# Designing an antibody Fv against an ArsR-type helix-turn-helix protein

The target is an HTH arsR-type domain-containing protein from Mycoplasmatota, and the binder is an antibody Fv.

Target sequence: MNQDKAMMFKALSDENRLTILELLIQGETCGCTLIDKLPISQPTMTYHLNYLANAGLITSCKEGIWKKHHVDKAKIDELIDFLTALKTSEGTCRHD

Starting design: VH: QVQLQESGPGLVAPSQSLSITCTVSGFSLTDYFVNWVRQPPGKGLEWLGMINPDGDTYYNSALKSRLSISKDNSKSQVFLKMNSLHTDDTARYYCARSMSKGFDYWGQGTTLTVSS VL: DIVLTQSPASLSASVGETVTITCRASGNIRNLLAWYQQKQGKSPQLLVYSASKLADGVPSRFSGSGSGTQYSLKINSLQPEDFGSYYCQHDYSAPYTFGGGTKLEIK

Co-folded model of the target and the binder:
């Protein structure tokens, strides 16, 4: 149960992967144009995209000659639900 | 403290195979690329290839048919194997880590001499 | 493959002088250029990455600049410890090729 969430949080714990996700939601869905937006090599971009896909945070498909990437918003909702539950949980403290 | 250290056979005959080991400490092979670079005596630096955190490999196209890079994450070791050695493979061989800020840490290098 | 042409191949200068080494790429490398110093008998050491970003612990007298296909390393007020060889390298795409090097000799 929490193993999947830990995997997603680990994927989110990198500056370049966070930037990739931001670019994807802004419409930069092609790997070829993503490389133009970050100061990282093509092999490093491939590594980060695969990391996000393996964590379930993005899906990738080939559309013609282009590889396109999309944020999996259902997976994002799972993380939001988890964090919301942590925030809204009430602990009890004993006062003596 | 980040460290890389190469070890190899030192002297090998032509046509034989080479194996050099890069042992790392202070970082995880699951977080960084490791690159192999060589330098023939009195000459410049030549990039040979690299292995990413997931085990994907990239090679210098001129040497690709003779090179193999692998690693053992649990032993913190990266391996360079080269087949069909020539005397012009004589060089100092380095491993160096990278991700997005250049090759920030290098090993001391190990010398390979290919001689009859 | 992207070829880096480094110039000059060798250079002599006096302590206190300012020198510039250039690196020209055969294609646009998008500022993914690094500079290394190699002192005789030692491993290369990173000076600059991403064209202009100074590596940790590198003196501020070193600076990198450039864009597209033209890049430079500038060394202000040379010190005796600055002699050695300098290499540019791109890390835009594999292979991560190096320039031919510049040997800096202090008069």
């Amino acid at each position: 149960m929490n193993q999947d969430k830990a995997m997603m949080f680990k994927a989110l714990s990198d500056e370049n992967r966070l930037t990739i996700l931001e670019l994807l939601i802004q419409g930069e869905t092609c790997g070829c144009t993503l490389i133009d937006k970050l100061p990282i090599s093509q092999p490093t971009m491939t590594y980060h995209l695969n990391y996000l896909a393996n964590a379930g945070l993005i899906t990738s498909c080939k559309e013609g000659i282009w590889k396109k990437h999309h944020v999996d918003k259902a997976k994002i909702d799972e993380l939001i639900d988890f964090l919301t539950a942590l925030k809204t949980s009430e602990g009890t403290c004993r006062h003596d | 403290q980040v460290q890389l250290q190469e070890s190899g056979p030192g002297l090998v005959a032509p046509s034989q195979s080479l194996s050099i080991t890069c042992t790392v400490s202070g970082f995880s092979l699951t977080d960084y690329f490791v690159n192999w670079v060589r330098q023939p005596p009195g000459k410049g630096l030549e990039w040979l290839g690299m292995i990413n955190p997931d085990g994907d490999t990239y090679y210098n196209s001129a040497l690709k048919s003779r090179l193999s890079i692998s690693k053992d994450n649990s032993k913190s070791q990266v391996f360079l194997k080269m087949n069909s050695l020539h005397t012009d493979d004589t060089a100092r061989y380095y491993c160096a880590r990278s991700m997005s800020k250049g090759f920030d840490y290098w090993g001391q290098g190990t010398t390979l001499t290919v001689s009859s | 493959d992207i070829v880096l042409t480094q110039s000059p191949a060798s250079l002599s200068a006096s302590v206190g002088e300012t020198v510039t080494i250039t690196c020209r790429a055969s294609g646009n490398i998008r500022n993914l250029l690094a500079w290394y110093q190699q002192k005789q008998g030692k491993s290369p050491q990173l000076l600059v990455y991403s064209a202009s970003k100074l590596a940790d612990g590198v003196p501020s007298r070193f600076s990198g600049s450039g864009s597209g296909t033209q890049y430079s390393l500038k060394i202000n007020s040379l010190q005796p410890e600055d002699f050695g060889s300098y290499y540019c390298q791109h890390d835009y795409s594999a292979p991560y090729t190096f320039g031919g090097g510049t040997k800096l000799e202090i008069k």

The site comprises helical residues N16, I35, D36, Q42, P43, T44, T46, Y47, H48, N50, Y51 and N54, plus loop residues P39, I40 and S41. Target residues carry no prefix, while binder residues take H: (heavy) or L: (light) and are numbered sequentially along each chain. All structures and outcomes here are computed rather than measured, so read every effect on binding as a prediction.

Initially, H:F33, H:M50 and H:Y58 gather around P43, while H:F33, H:P53, H:D54 and H:M99 lie against Y47. The light chain spans D36 to P43 through L:R30, L:L32, L:Y92 and L:Y96. Each round is compared with the working design, the best so far.

1. What happens with H:D56G/H:Y58L/L:D91Q? Result: predicted binding is greatly reduced. Beforehand, H:Y58 in CDR-H2 rests on P43, L:D91 grazes S41, and H:D56 has no stable target contact. The variant cannot be placed reliably, so its contacts are unknown. Losing the ring against P43 is one possible cause.

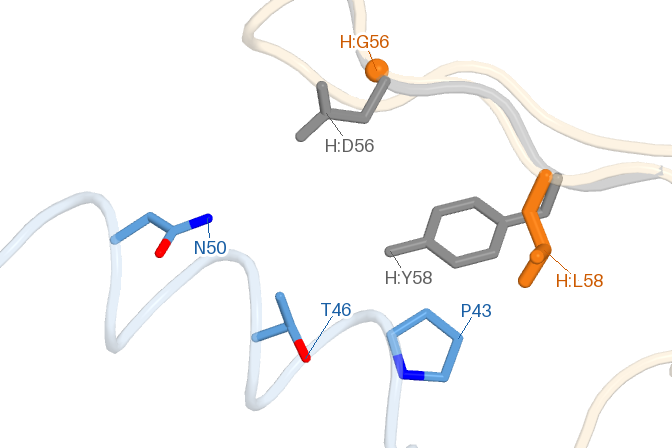
H:Y58L/H:D56G is overlaid on the earlier pose near P43, T46 and N50, with old side chains gray, new ones orange and target residues blue. The close-ups each come from a single predicted structure, whose polar contacts are dashed; the description keeps to bonds found in a majority of the models.

2. How does H:P53Q/L:Y92M/L:Y96F fare? Result: it is strongly disfavored by the calculation. In the working design, H:P53 touches Y47, L:Y92 forms a backbone-to-backbone hydrogen bond with Q42, and L:Y96 hydrogen-bonds to S41. Phenylalanine lacks the hydroxyl for that last bond, but with no trustworthy pose, the loss cannot be traced to one substitution.

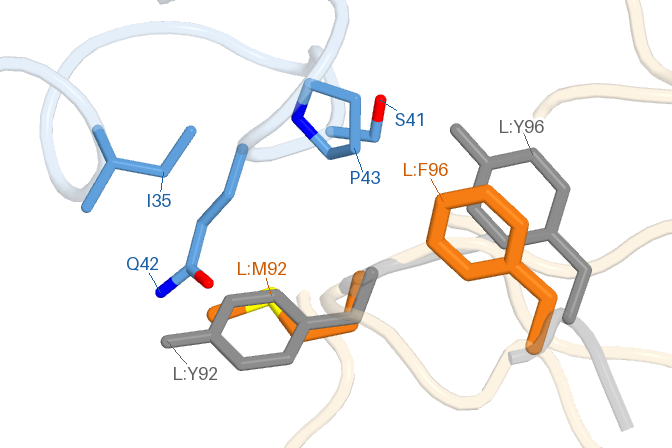
L:Y92M/L:Y96F is shown with I35, S41, Q42 and P43.

3. What does H:F33L/L:D91Y do? Result: predicted affinity decreases sharply. H:F33 in CDR-H1 starts out covering P43, T44 and Y47, whereas L:D91 only brushes S41. Leucine may cover less surface, or tyrosine may crowd the loop, but the new pose is too uncertain to tell.

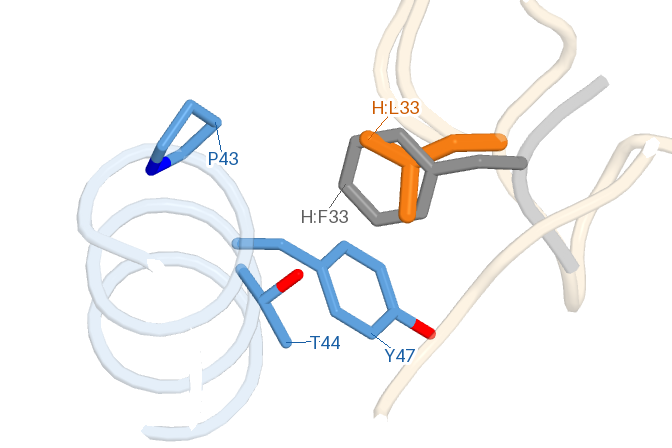
H:F33L is shown with P43, T44 and Y47.

4. What about H:Y58N alone? Result: this is expected to be a much weaker binder. A small polar amide replaces the ring lying on P43, and no dependable pose emerges. Aromatic faces pack well against proline, which may be what asparagine fails to supply.

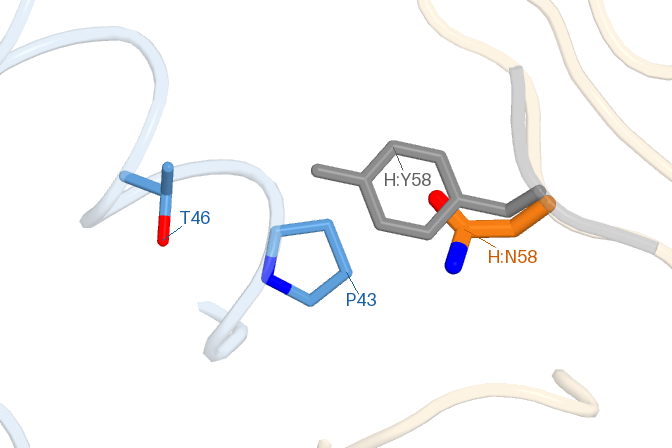
H:Y58N appears beside P43 and T46.

5. How does H:Y58I compare with the working design? Result: it is computed to be highly unfavorable. The new contacts are again uncertain. Isoleucine is hydrophobic but branched, suggesting that the P43 contact needs tyrosine's shape or reach as well as nonpolar surface.

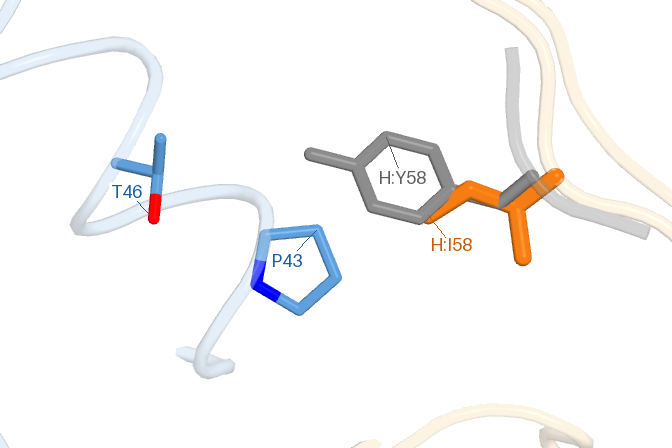
H:Y58I appears beside P43 and T46.

6. What follows from H:D54E/L:A94L/L:Y96F? Result: predicted binding is reduced. The substitutions lengthen the acid against Y47, enlarge a CDR-L3 residue that skims P43, and remove the hydroxyl available to S41. Without a reliable pose, their effects cannot be separated.

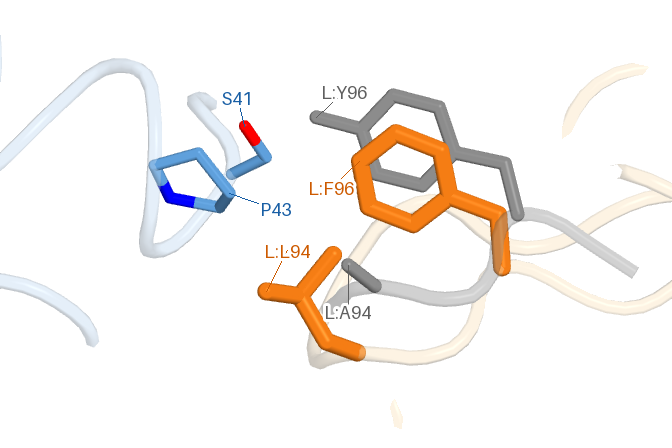
L:Y96F/L:A94L is drawn with S41 and P43.

7. What is the effect of L:I29V/L:Y92F? Result: predicted binding is improved, and this becomes the working design. L:F92 keeps the backbone hydrogen bond to Q42 and now also packs against it, although L:Y96 loses its P43 contact. Neither L:I29 nor L:V29 steadily touches the target. The ring may settle better without its hydroxyl, but valine could contribute indirectly.

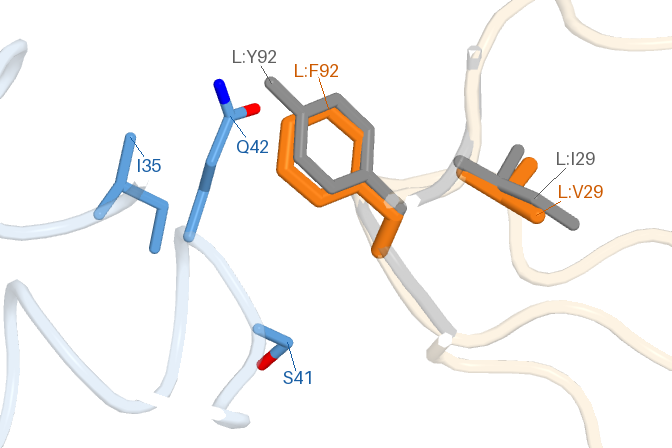
L:Y92F/L:I29V is drawn with I35, S41 and Q42.

8. What does H:S100E do in CDR-H3? Result: predicted affinity increases, and the substitution is kept. Serine scarcely reaches N16, P39 and I40, whereas glutamate hydrogen-bonds to N16 and H48 and lies against I40. Its longer reach seems to outweigh the nearby negative charge of D14. Meanwhile, the packing of L:Y96 shifts from S41 to P43.

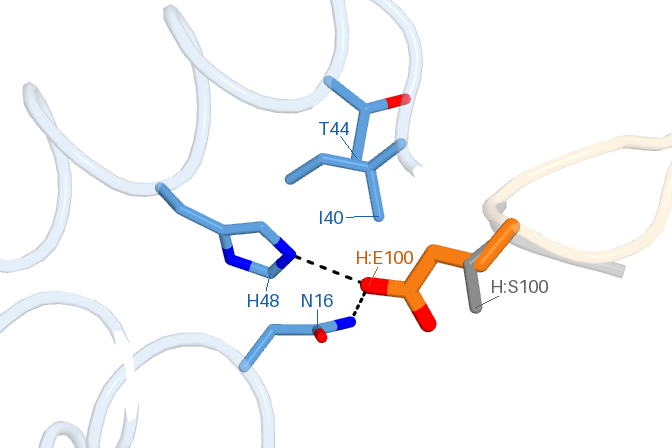
H:S100E is shown among N16, I40, T44 and H48.

9. How does the design respond to L:L32G/L:D91E/L:Y96A? Result: it is expected to bind far more weakly. L:L32 had covered P39 and I40, and L:Y96 had bonded to S41 and touched P43. Their small replacements hold no steady contact, and L:E91 still only grazes S41. Stripping side chains from this loop probably explains the drop.

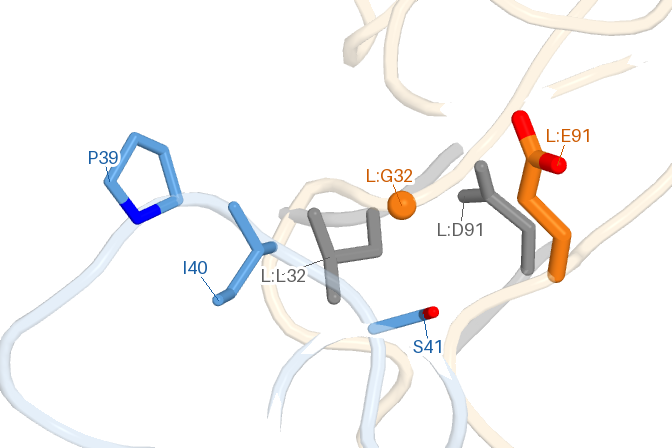
L:L32G/L:D91E is shown with P39, I40 and S41.

10. What comes of H:N52Y/L:R30N? Result: the pair is disfavored by the calculation. H:N52 hardly meets Y47, while H:Y52 packs against P43. In CDR-L1, the L:R30 salt bridge to D36 gives way to a hydrogen bond with the I35 backbone. H:D54 also leaves Y47, H:Y58 leaves P43, and L:Y96 loses its S41 bond. The gains apparently do not repay these losses.

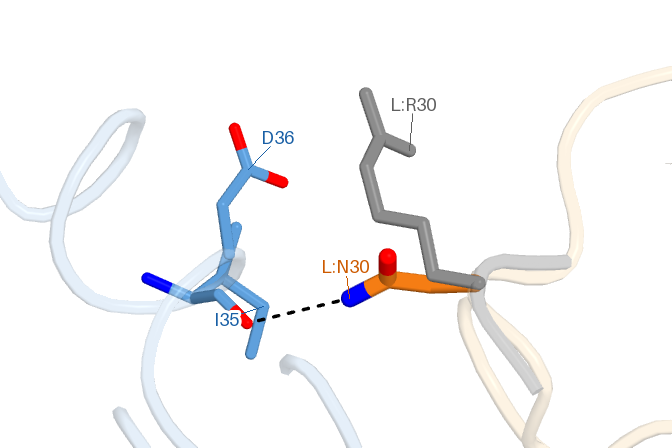
L:R30N appears beside I35 and D36.

11. What about L:Y96W? Result: predicted affinity decreases steeply. Tryptophan lies against S41 and P43 but does not reproduce tyrosine's hydrogen bond to S41. The missing bond, the bulkier ring or both may be responsible.

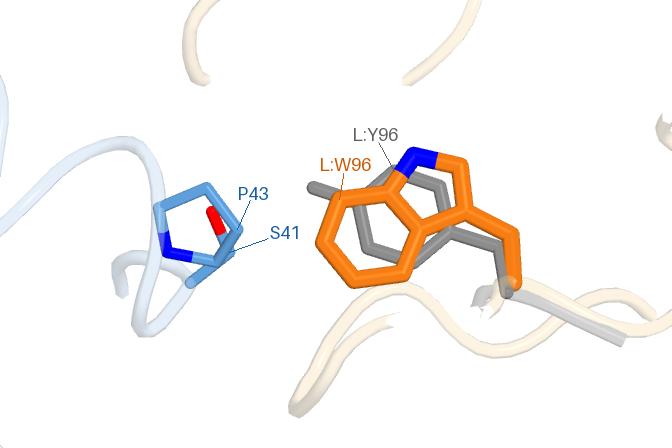
L:Y96W appears beside S41 and P43.

12. How does H:D54W fare in CDR-H2? Result: it is computed to be unfavorable. Aspartate touches Y47, tryptophan reaches both Y47 and Y51, and H:F33 regains contact with Y47. These added contacts do not explain the decline, though the rigid indole may fit awkwardly.

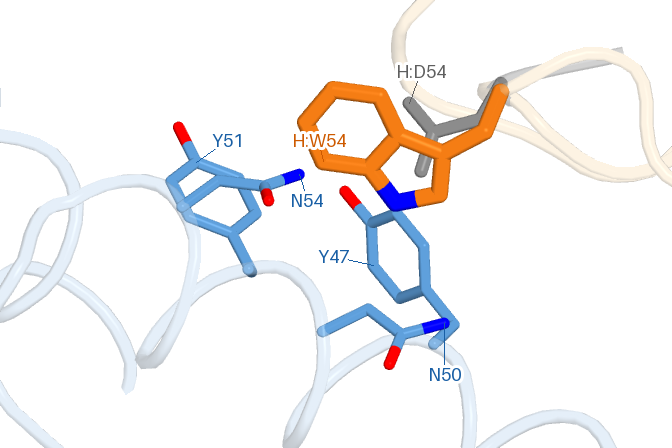
H:D54W is drawn with Y47, N50, Y51 and N54.

13. What happens with H:F33S/L:R30P? Result: predicted binding is severely reduced. The H:F33 packing on P43 and T44 disappears, as does the salt bridge to D36. H:N52 gains a hydrogen bond to the P43 backbone and L:Y96 settles against S41, but these seem poor compensation. Either substitution could dominate.

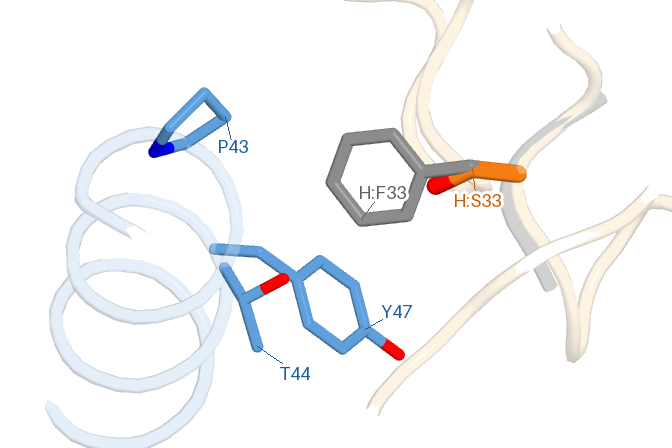
H:F33S is drawn with P43, T44 and Y47.

14. Where does H:D54E/L:F92Y/L:A94N lead? Result: predicted affinity decreases. H:E54 touches Y47 just as aspartate does. L:Y92 keeps the backbone bond and adds a hydrogen bond to Q42, but lacks the packing that L:F92 now makes on I35 and Q42. L:N94 loses alanine's faint touch on P43. This fits a preference for nonpolar packing at L:92, without isolating it.

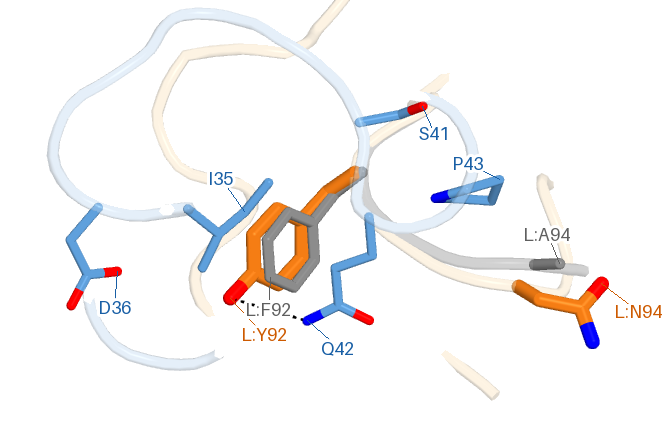
L:F92Y/L:A94N is shown near I35, Q42 and P43.

15. What does H:N52D/H:D54M/H:D56A do? Result: it is favored by the calculation, and all three substitutions are carried forward. H:M54 extends beyond aspartate's Y47 contact to N50, Y51 and N54. H:D52 packs against Y47, which asparagine only brushed, and H:56 still makes no steady contact. L:L32 gains S41, while H:M99 loses its backbone hydrogen bond to T44. H:E100 loses its H48 bond but also its closeness to D14. Flexible, nonpolar methionine plausibly follows the helix surface well, though it cannot be credited alone.

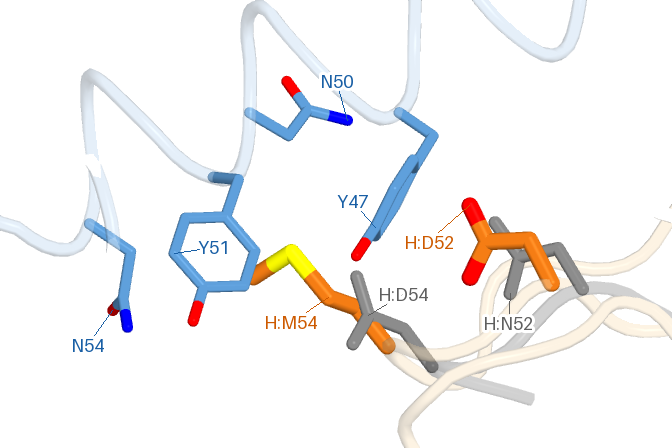
H:D54M/H:N52D is shown with Y47, N50, Y51 and N54.

16. What is the effect of H:M54E/H:M99S/L:R30N? Result: the variant is expected to be a far weaker binder. H:E54 retains only Y47 from methionine's patch, H:S99 loses the Y47 contact of H:M99, and L:N30 again trades the D36 salt bridge for a bond to the I35 backbone. L:L32 gains P39 and L:Y96 bonds to S41, apparently too little to offset these losses.

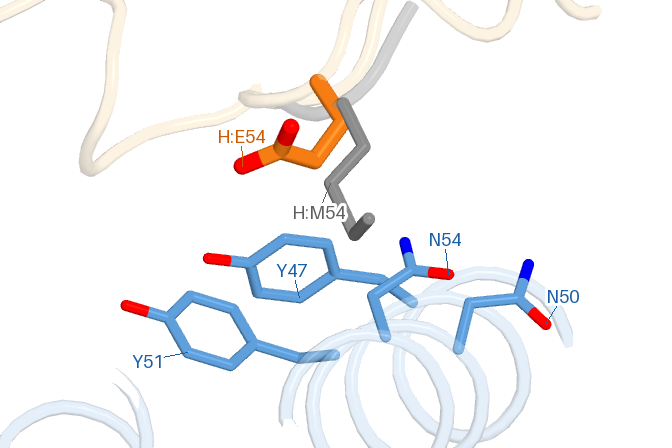
H:M54E appears with Y47, N50, Y51 and N54.

17. How does H:F33L/L:L32Q/L:S93G fare? Result: it is computed to be strongly unfavorable. H:L33 only skims P43 and T44, where phenylalanine packs. L:Q32 keeps leucine's I40 contact and bonds to that backbone, but no longer packs on S41. L:G93, like serine, grazes Q42 and P43. The H:M99 bond to T44 and the H:E100 bond to H48 return, and L:R30 packs against D36. Loss of the ring is a likely, though unisolated, cause.

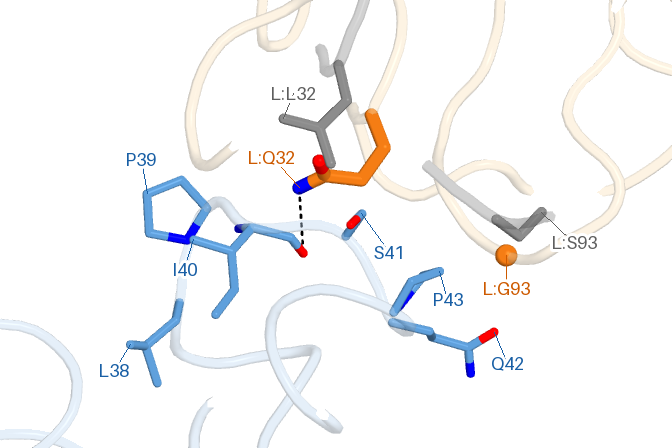
L:L32Q/L:S93G is shown along target residues L38 to P43.

The best design overall comes from round 15 and carries H:N52D/H:D54M/H:D56A/H:S100E/L:I29V/L:Y92F. Its predicted binding is greatly improved over the start, and its interface is modeled with confidence.

Final design: VH: QVQLQESGPGLVAPSQSLSITCTVSGFSLTDYFVNWVRQPPGKGLEWLGMIDPMGATYYNSALKSRLSISKDNSKSQVFLKMNSLHTDDTARYYCARSMEKGFDYWGQGTTLTVSS VL: DIVLTQSPASLSASVGETVTITCRASGNVRNLLAWYQQKQGKSPQLLVYSASKLADGVPSRFSGSGSGTQYSLKINSLQPEDFGSYYCQHDFSAPYTFGGGTKLEIK

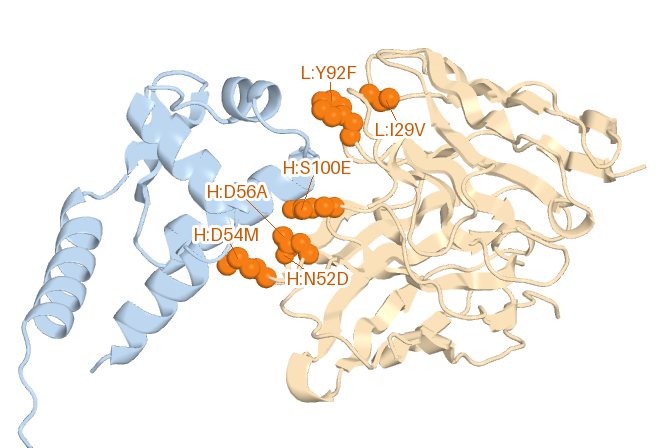
The whole final complex shows the target in pale blue, the binder in pale orange, and side chains that differ from the start as orange spheres.

The predictions favor a binder that surrounds P43 with aromatic rings at H:F33, H:Y58 and L:Y96, alongside H:M50. Single substitutions support tyrosine at H:58 and L:96, whereas the case for H:F33 rests on combinations. Around Y47, the favored set is H:D52, H:P53, H:M99 and a flexible, nonpolar H:M54 reaching N50, Y51 and N54. At the edges, the calculations prefer glutamate at H:100 to reach N16 and, again from combinations, arginine at L:30 for D36, leucine at L:32 over I40, and phenylalanine at L:92 against Q42.

They argue against shrinking the rings around P43, placing tryptophan at L:96 or H:54, and giving up the D36 salt bridge. Variants that gain hydrogen bonds while losing that bridge or the H:F33 packing are consistently predicted to bind more weakly.